# Tuning an antibody against a fungal TUDOR domain protein

The starting design is an antibody Fv set against the hypervirulence associated protein TUDOR domain-containing protein of Talaromyces marneffei, possibly just one domain of it.

Starting design: VH: QVQLVESGAEVKKPGSSVKVSCKASGGSLDRLIISWVRQAPGRGLEWMGRFLVNWDRGNYAQNFPGRVTITADKSTSTVYMELRSLTSDDTAVYYCARHFASSYFDVWGQGTMVTVSS VL: AIRMTQSPSTLSASVGDRVTITCRASQTFTDYAAWYQQKPGKAPKLLIYDMSKLESGVPSRFSGSGSGTEFTLTISSLQPDDFATYYCQQRKGSRLRTFGQGTRLEIK

Target: MPQYKVNDSVRYKPVGGPQSHTSETVGVIKEVLTSPGNLTGRQVQASAENPRYEIENSHTHKRTAIKESNIIEHC

The predicted pose of the binder on its target:
């Protein structure tokens, strides 16, 4: 079950894992996949247990495919 | 199916601290987020703060300035809430609760009564 | 800060009645409203999340709705098990989770 939904504002790490010291940023969820499909022109794997999110970065407006494990919190 | 079991009741004197534990077991513990919510006798629910176990990060309510620390021990799946500088106004049942959809509380501990009296 | 006000504070009703509890927020919220049921000596139990979605195992006589700054919990036909205190909840960002003051539902 996805923890986030379309139009949620979230804090997330676009690269790296929870333990990394890489940059955090904020964005808005534009799409949620719970099965394999296309995000940002790329084929991505997804399941109900491991959903994938298309997130539009609030500063750059670029969209990327993000794993749920890289989303920190609602903001 | 996740269950939360809290430590036992406490009687404390004003000015001291209390540390309540919340052990999570069962089900998937991935991306565990635990909040602490208290309830004074005959009163409503008051959110105190939360801990994002995967991110080793806490968020705290503004009405507990500097008095609350929430920590976790991943090896035992246990989250701790410490409340410092106790007064009689801190007498309450303290619940831990698991976040659902990052926002709601679907699994609750049984509650820990903390009584602050001289 | 978001203030949450429930009405009524106490509601007396009979088995079979349709009851409605209202929660008003001081600011417009998104779809992050929830309702909890609490019985004496027990932890709260989640009933409704995302304004209107029913938690697993909750009877279909419970429903939620709302928009803007107001949202409601409705019990279509009150049962003996439903006499309890009900709390609404909203969140904003990472640091604000606010409960209403509670509505105690009593047998008439």

Numbering runs sequentially along each chain, not by an antibody scheme. Binder residues are marked VH or VL, and all others belong to the target.

In CDR-H2, VH Trp55 lies against Lys13, Pro18, Asn70 and Ile72, while VH Leu52 also touches Ile72. VH Ser102, VL Tyr32 and VL Arg91 gather around His74. Salt bridges join VH Arg31 to Glu68, VH Arg50 to Glu73, VH Arg57 to Glu24 and VL Asp50 to Lys5.

Every structure here, and every gain or loss of binding, is computed rather than measured. Each mutant is built from the best design so far and compared with it.

## 1. VH R31D+W55I and VL D31R+S94G

VH Arg31 pairs with Glu68 and VH Trp55 covers the patch around Pro18. VL Asp31 grazes Lys5, and VL Ser94 grazes Glu73 and His74. True or false: these substitutions would cost some predicted binding?

True, a great deal, and the mutant cannot be placed reliably on the target. Losing a broad aromatic surface and facing Glu68 with another acid are both plausible causes.

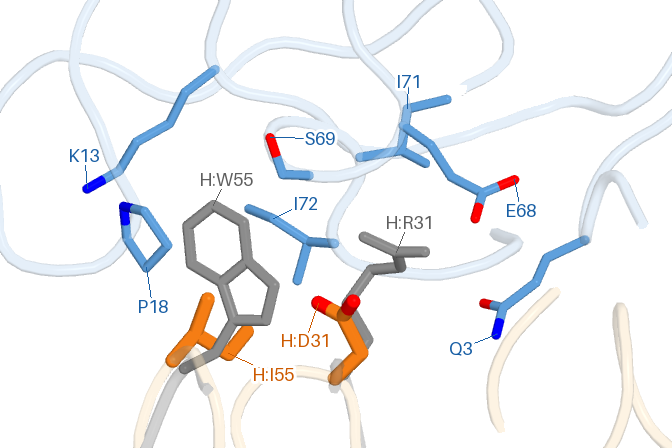
VH W55I+R31D on the earlier pose near Lys13, Pro18, Glu68 and Ile72, with old side chains gray, new ones orange and target residues blue. The close-ups each come from a single predicted structure, whose polar contacts are dashed; the text goes by what most predictions agree on, which may be fewer bonds.

## 2. VL K92F

VL Lys92, in CDR-L3, has no lasting contact with the target. Is phenylalanine here enhancing, neutral or detrimental to modelled affinity?

Neutral, and it is not kept. The ring finds no partner either, which probably explains the indifference. Nearby, VL Ser94 picks up Cys75 and VL Tyr32 stops packing against Asp8.

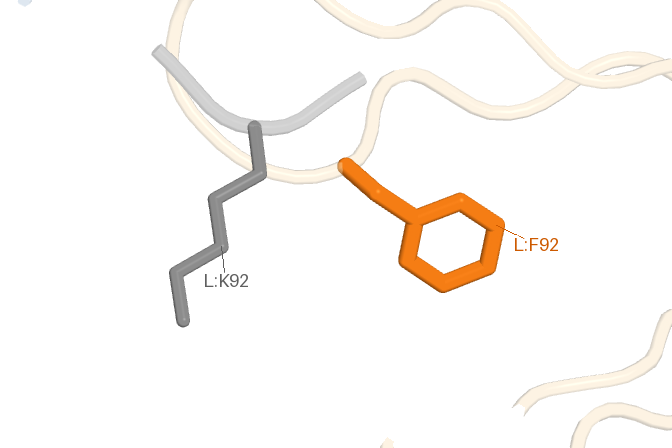
VL K92F, with no target residue close enough to draw.

## 3. VH R50A

VH Arg50, in CDR-H2, forms a salt bridge with Glu73. Is the antibody predicted to bind better with alanine there?

Yes, better, and the substitution is carried forward. Alanine makes no steady contact, but VH Leu52 now rests against Glu73, while VL Tyr32 leaves Lys5. The arginine may cost more in crowding or lost hydration than its salt bridge repays.

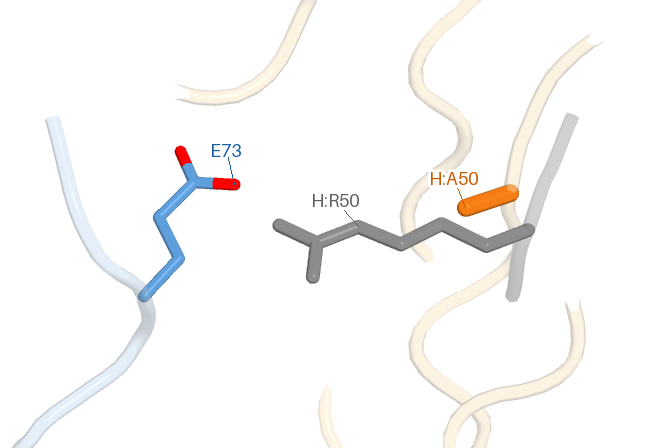
VH R50A beside Glu73.

## 4. VL R91N

VL Arg91, in CDR-L3, leans on His74. Is the asparagine mutant expected to bind less well than the best design so far?

No, it is expected to bind better, and it is kept. VL Asn91 has no steady partner, yet hydrogen bonds appear from the VH Ser102 backbone to Gln3 and from VL Ser94 to Glu73. VH Leu52 leaves Glu73, and VH Arg57 no longer sits near the like charge of Arg11. Removing a bulky side chain may let neighbouring loops settle.

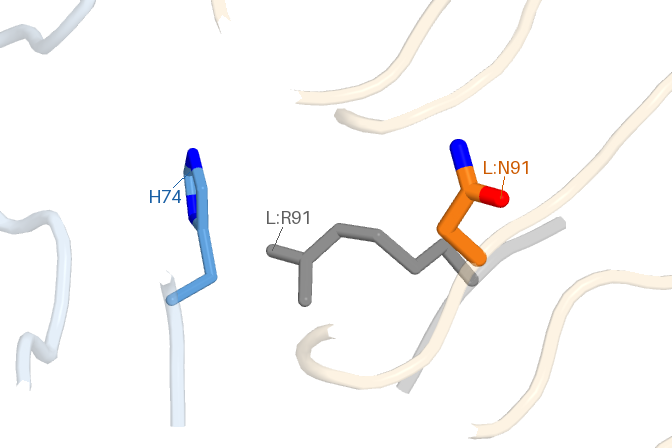
VL R91N beside His74.

## 5. VH R31N+A101R and VL G93S

VH Arg31 bonds to Asn50 and pairs with Glu68, the VH Ala101 backbone bonds to Gln3, and VL Gly93 skims His74 and Cys75. Is this set likely to harm computed binding?

Yes, likely harmful, so it is dropped. VH Arg101 keeps the Gln3 bond and adds contacts with Met1 and the Pro2 backbone, and VL Ser93 meets Cys75. VH Asn31, however, holds neither former partner, a loss that may outweigh those gains.

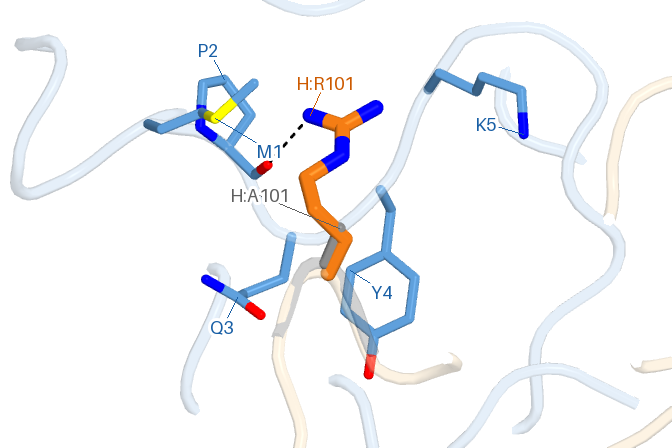
VH A101R beside target residues Met1 to Lys5.

## 6. VH F100Y+A101K and VL Y32M+R95I

VH Phe100 touches Met1 and VH Ala101 bonds to Gln3. VL Tyr32 hydrogen-bonds to Asp8 and His74, while VL Arg95 pairs with Glu73 near Arg11. True or false: predicted binding would suffer?

True, severely. VL Met32 still touches His74 but lacks the hydroxyl and its bonds, and VL Ile95 gives up the salt bridge. The new VH residues only brush the target, and the CDR-H3 backbone bonds to Gln3 vanish. These polar losses probably add up.

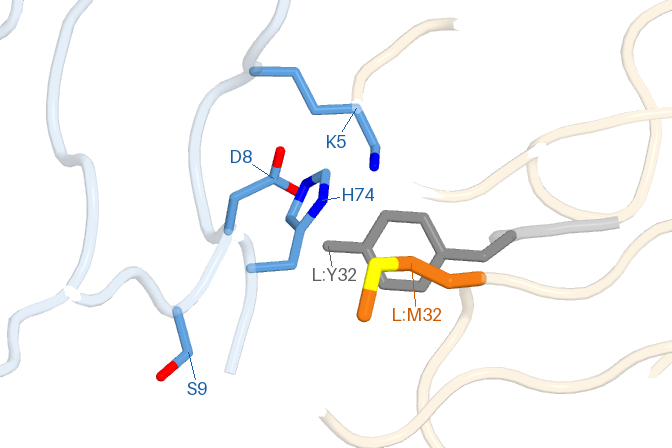
VL Y32M with Lys5, Asp8, Ser9 and His74.

## 7. VH S103Q

VH Ser103, in CDR-H3, lightly touches His74. Would you class glutamine as enhancing, neutral or detrimental to predicted affinity?

Strongly detrimental. No dependable pose emerges, so contacts cannot explain the result. The longer side chain may not fit among its present neighbours.

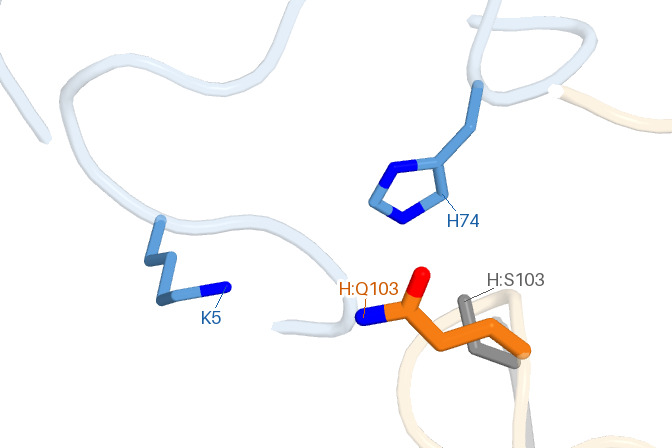
VH S103Q on the earlier pose, with Lys5 and His74.

## 8. VH A50R

VH Ala50 has no steady partner, and this substitution restores the original arginine. Does the model predict better binding?

No, far worse. The Glu73 salt bridge returns, but VH Asn59 loses its hydrogen bond to that glutamate, and VH Ala101 and VH Ser102 lose their backbone bonds to Gln3. As in mutant 3, arginine here seems to obstruct a better overall fit.

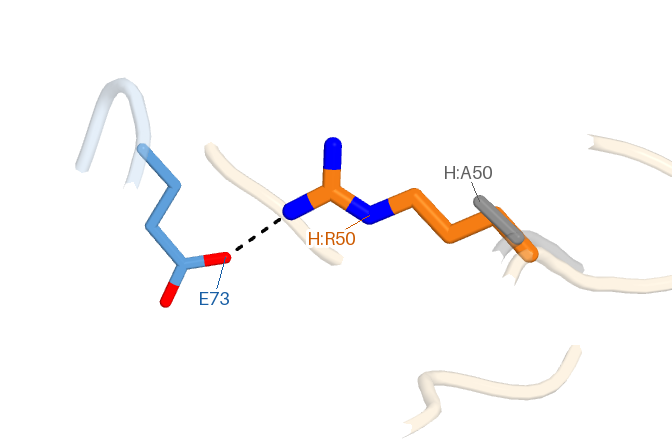
VH A50R beside Glu73.

## 9. VH N54L+F100I and VL G93S+R95D

VH Asn54 grazes Pro18 and Gln19, and VH Phe100 rests on Met1. VL Gly93 skims His74 and Cys75, and VL Arg95 pairs with Glu73. Is this mutant predicted to bind less well?

Yes, less well. VH Leu54 gains packing against Pro18 and Ser69, and VL Ser93 against Cys75, but VH Ile100 and VL Asp95 lose their partners. Reversing the charge beside Glu73 is a reasonable suspect, though it is not tested alone.

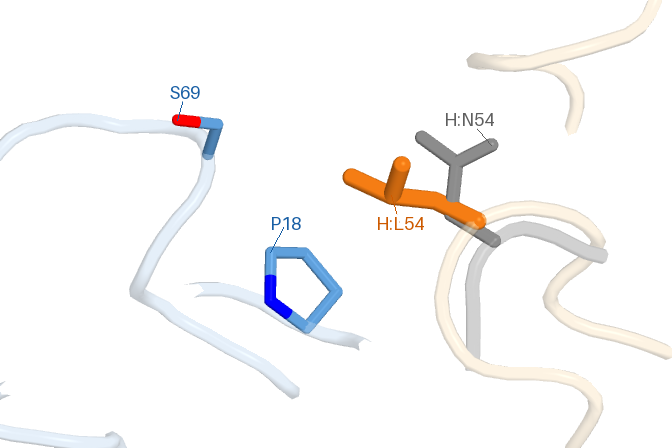
VH N54L with Pro18 and Ser69.

## 10. VH N59Y+A101V and VL Y32V+Y49D

Hydrogen bonds link VH Asn59 to Glu73, VH Ala101 to Gln3, and VL Tyr32 to Asp8 and His74. Framework residue VL Tyr49 touches Met1. Are these substitutions likely to hurt modelled binding?

Yes, badly, and the model settles on no trustworthy pose. Valine cannot supply the bonds of VL Tyr32, and a tyrosine may crowd Glu73, but the blame cannot be divided.

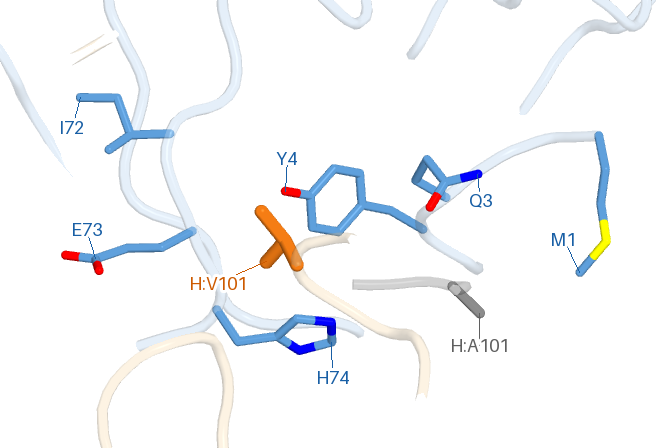
VH A101V on the earlier pose, with Met1, Gln3, Tyr4 and His74.

## 11. VH S103V and VL Y32F+Y49F+D50N

VH Ser103 grazes His74, VL Tyr32 bonds to Asp8 and His74, VL Tyr49 touches Met1, and VL Asp50 pairs with Lys5. True or false: some predicted binding would be lost?

True, and the loss is large. VH Val103 packs against His74, but VL Phe32 lies on Lys5 without the old hydrogen bonds. VL Phe49 and VL Asn50 scarcely reach their partners. This region appears to need hydroxyl and charge as well as shape.

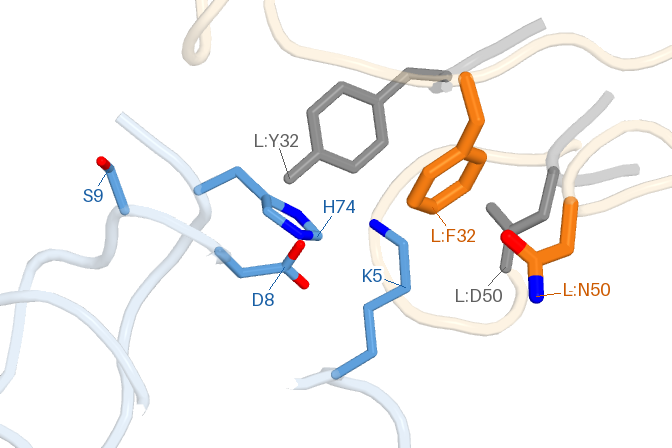
VL Y32F+D50N with Lys5, Asp8, Ser9 and His74.

## 12. VH S102W

VH Ser102 sits against Tyr4 and bonds to Gln3 through its backbone. Is tryptophan enhancing, neutral or detrimental to computed affinity?

Highly detrimental. The ring lies on His74 instead, the loop's backbone bonds to Gln3 disappear, and VH Phe100 leaves Met1. A small residue probably lets CDR-H3 lie close to the target's N-terminus.

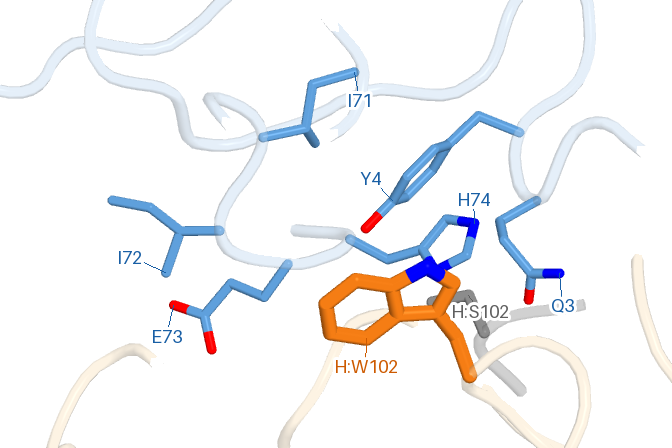
VH S102W with Gln3, Tyr4 and Ile71 to His74.

## 13. VH V53I+N54L+A101R

VH Val53 has no steady contact, VH Asn54 brushes Pro18 and Gln19, and the VH Ala101 backbone bonds to Gln3. Is binding predicted to improve?

Yes, and all three substitutions are carried forward. VH Ile53 stays out of contact, while VH Leu54 packs against Pro18 and Ser69 and makes a backbone bond to Gln19. VH Arg101 reaches Met1 and keeps the Gln3 bond. Added packing on proline and methionine may explain the gain. It also suggests that mutants 5 and 9, which each share a substitution with this one, suffer from their other changes.

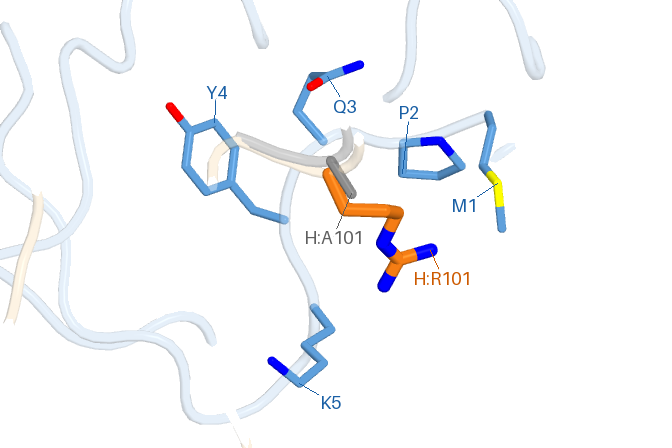
VH A101R with Met1, Pro2, Gln3, Tyr4 and Lys5.

## 14. VL K92F+G93L+R95P

In CDR-L3, VL Lys92 has no partner, VL Gly93 skims His74 and Cys75, and VL Arg95 pairs with Glu73. Does this mutant bind less well in the model?

Yes, less well. None of the new residues holds the target. The lost salt bridge may be responsible, and replacing a glycine while adding a proline could also reshape the loop.

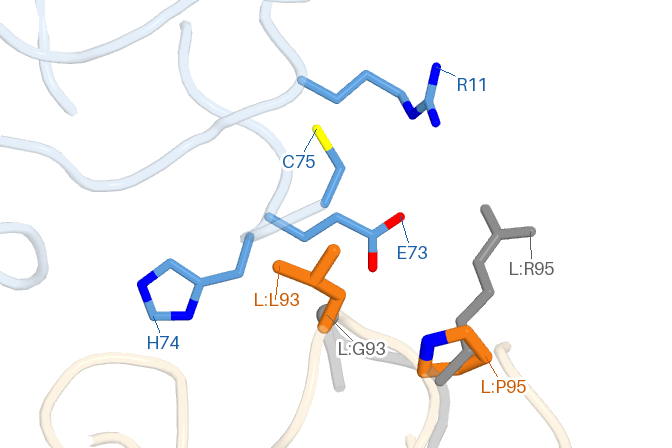
VL G93L+R95P with Arg11, Glu73, His74 and Cys75.

## 15. VH S28T+L52N+S103T and VL R95P

VH Ser28 is out of contact, VH Leu52 touches Ile72, VH Ser103 now hydrogen-bonds to His74, and VL Arg95 pairs with Glu73. Is harm to predicted binding likely?

Yes, serious harm. VH Asn52 bonds to the Ile72 backbone and VH Thr103 packs against His74, while VH Thr28 remains free. Glu73, though, loses both the salt bridge and its bond from VL Ser94. Suspicion again falls on replacing VL Arg95.

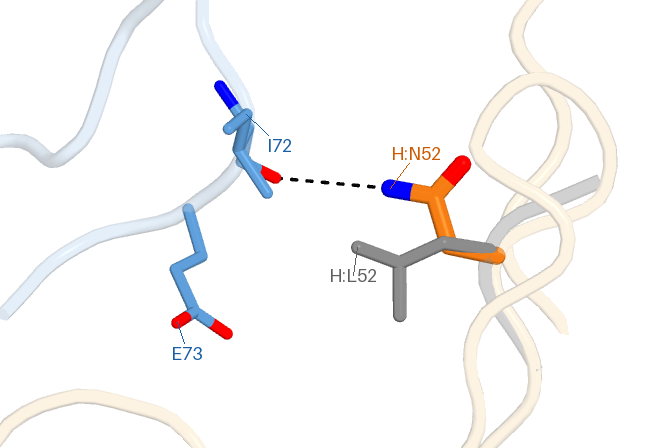
VH L52N with Ile72 and Glu73.

## 16. VH D56Y+R57N and VL R95L

VH Asp56 has no steady partner, whereas VH Arg57 pairs with Glu24 and VL Arg95 with Glu73. True or false: this set would cost modelled binding?

True, heavily, and no reliable pose remains. Neutral replacements cannot form either salt bridge, which probably contributes.

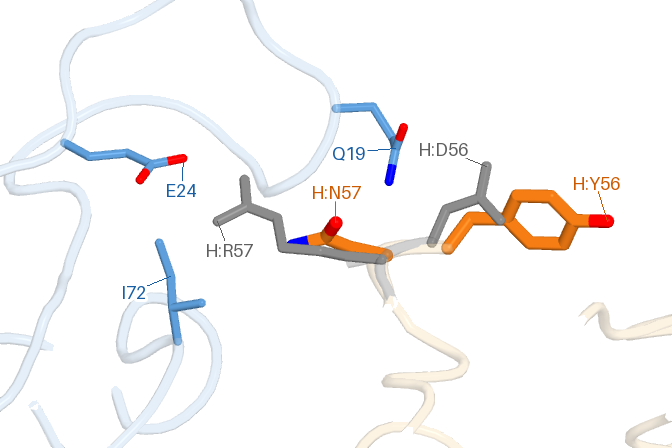
VH D56Y+R57N on the earlier pose, with Gln19, Glu24 and Ile72.

## 17. VH L52N+F100I+S103Q and VL M51V

VH Leu52 touches Ile72, VH Phe100 touches Met1, VH Ser103 bonds to His74, and VL Met51 has no lasting contact. Is the predicted effect enhancing, neutral or detrimental?

Enhancing, and the set is kept. VH Asn52 bonds to the Ile72 backbone, VH Gln103 lies against His74, and VH Ser102 gains bonds to His74 and the Gln3 backbone. VH Ile100 only grazes Gln3, VL Val51 stays clear, and VH Leu54 loses its Gln19 bond.

VH S103Q alone is very damaging in mutant 7, so its effect seems to depend on its surroundings. A smaller residue at VH 100 might make room, but no mutant isolates that.

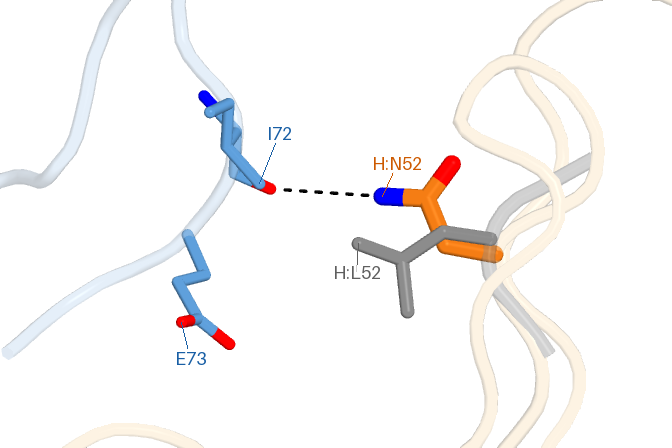
VH L52N beside Ile72 and Glu73.

## The final design and what the target wants

Mutant 17 is the best overall, predicted to bind far better than the start, with a confidently modelled interface. It carries VH R50A+L52N+V53I+N54L+F100I+A101R+S103Q and VL M51V+R91N.

Final design: VH: QVQLVESGAEVKKPGSSVKVSCKASGGSLDRLIISWVRQAPGRGLEWMGAFNILWDRGNYAQNFPGRVTITADKSTSTVYMELRSLTSDDTAVYYCARHIRSQYFDVWGQGTMVTVSS VL: AIRMTQSPSTLSASVGDRVTITCRASQTFTDYAAWYQQKPGKAPKLLIYDVSKLESGVPSRFSGSGSGTEFTLTISSLQPDDFATYYCQQNKGSRLRTFGQGTRLEIK

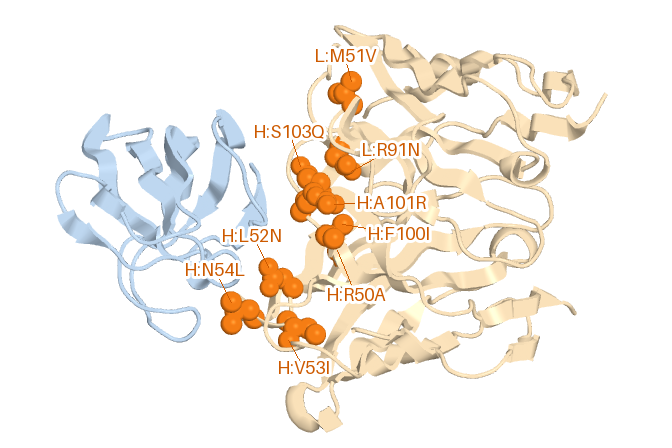
The final complex, with the target pale blue, the binder pale orange and side chains that differ from the start as orange spheres.

The predictions favor hydrophobic cover around Pro18, supplied by VH Trp55 and VH Leu54, with VH Asn52 bonding to the Ile72 backbone. They favor a small serine at VH 102, where CDR-H3 meets Gln3, Tyr4 and His74, and a tyrosine at VL 32 for Asp8 and His74.

Around this core they favor keeping polar partners: VH Arg57 for Glu24, VL Asp50 for Lys5, VH Arg31 for Asn50 and VL Ser94 for Glu73. Every mutant replacing VL Arg95 also fares worse, although it is not among the final design's main contacts. Most of these preferences are inferred from grouped substitutions.

The single substitutions give the clearest warnings: avoid arginine at VH 50 and VL 91, and tryptophan at VH 102. Near Glu73 and His74, a large side chain can make a contact of its own while apparently costing its neighbours better ones.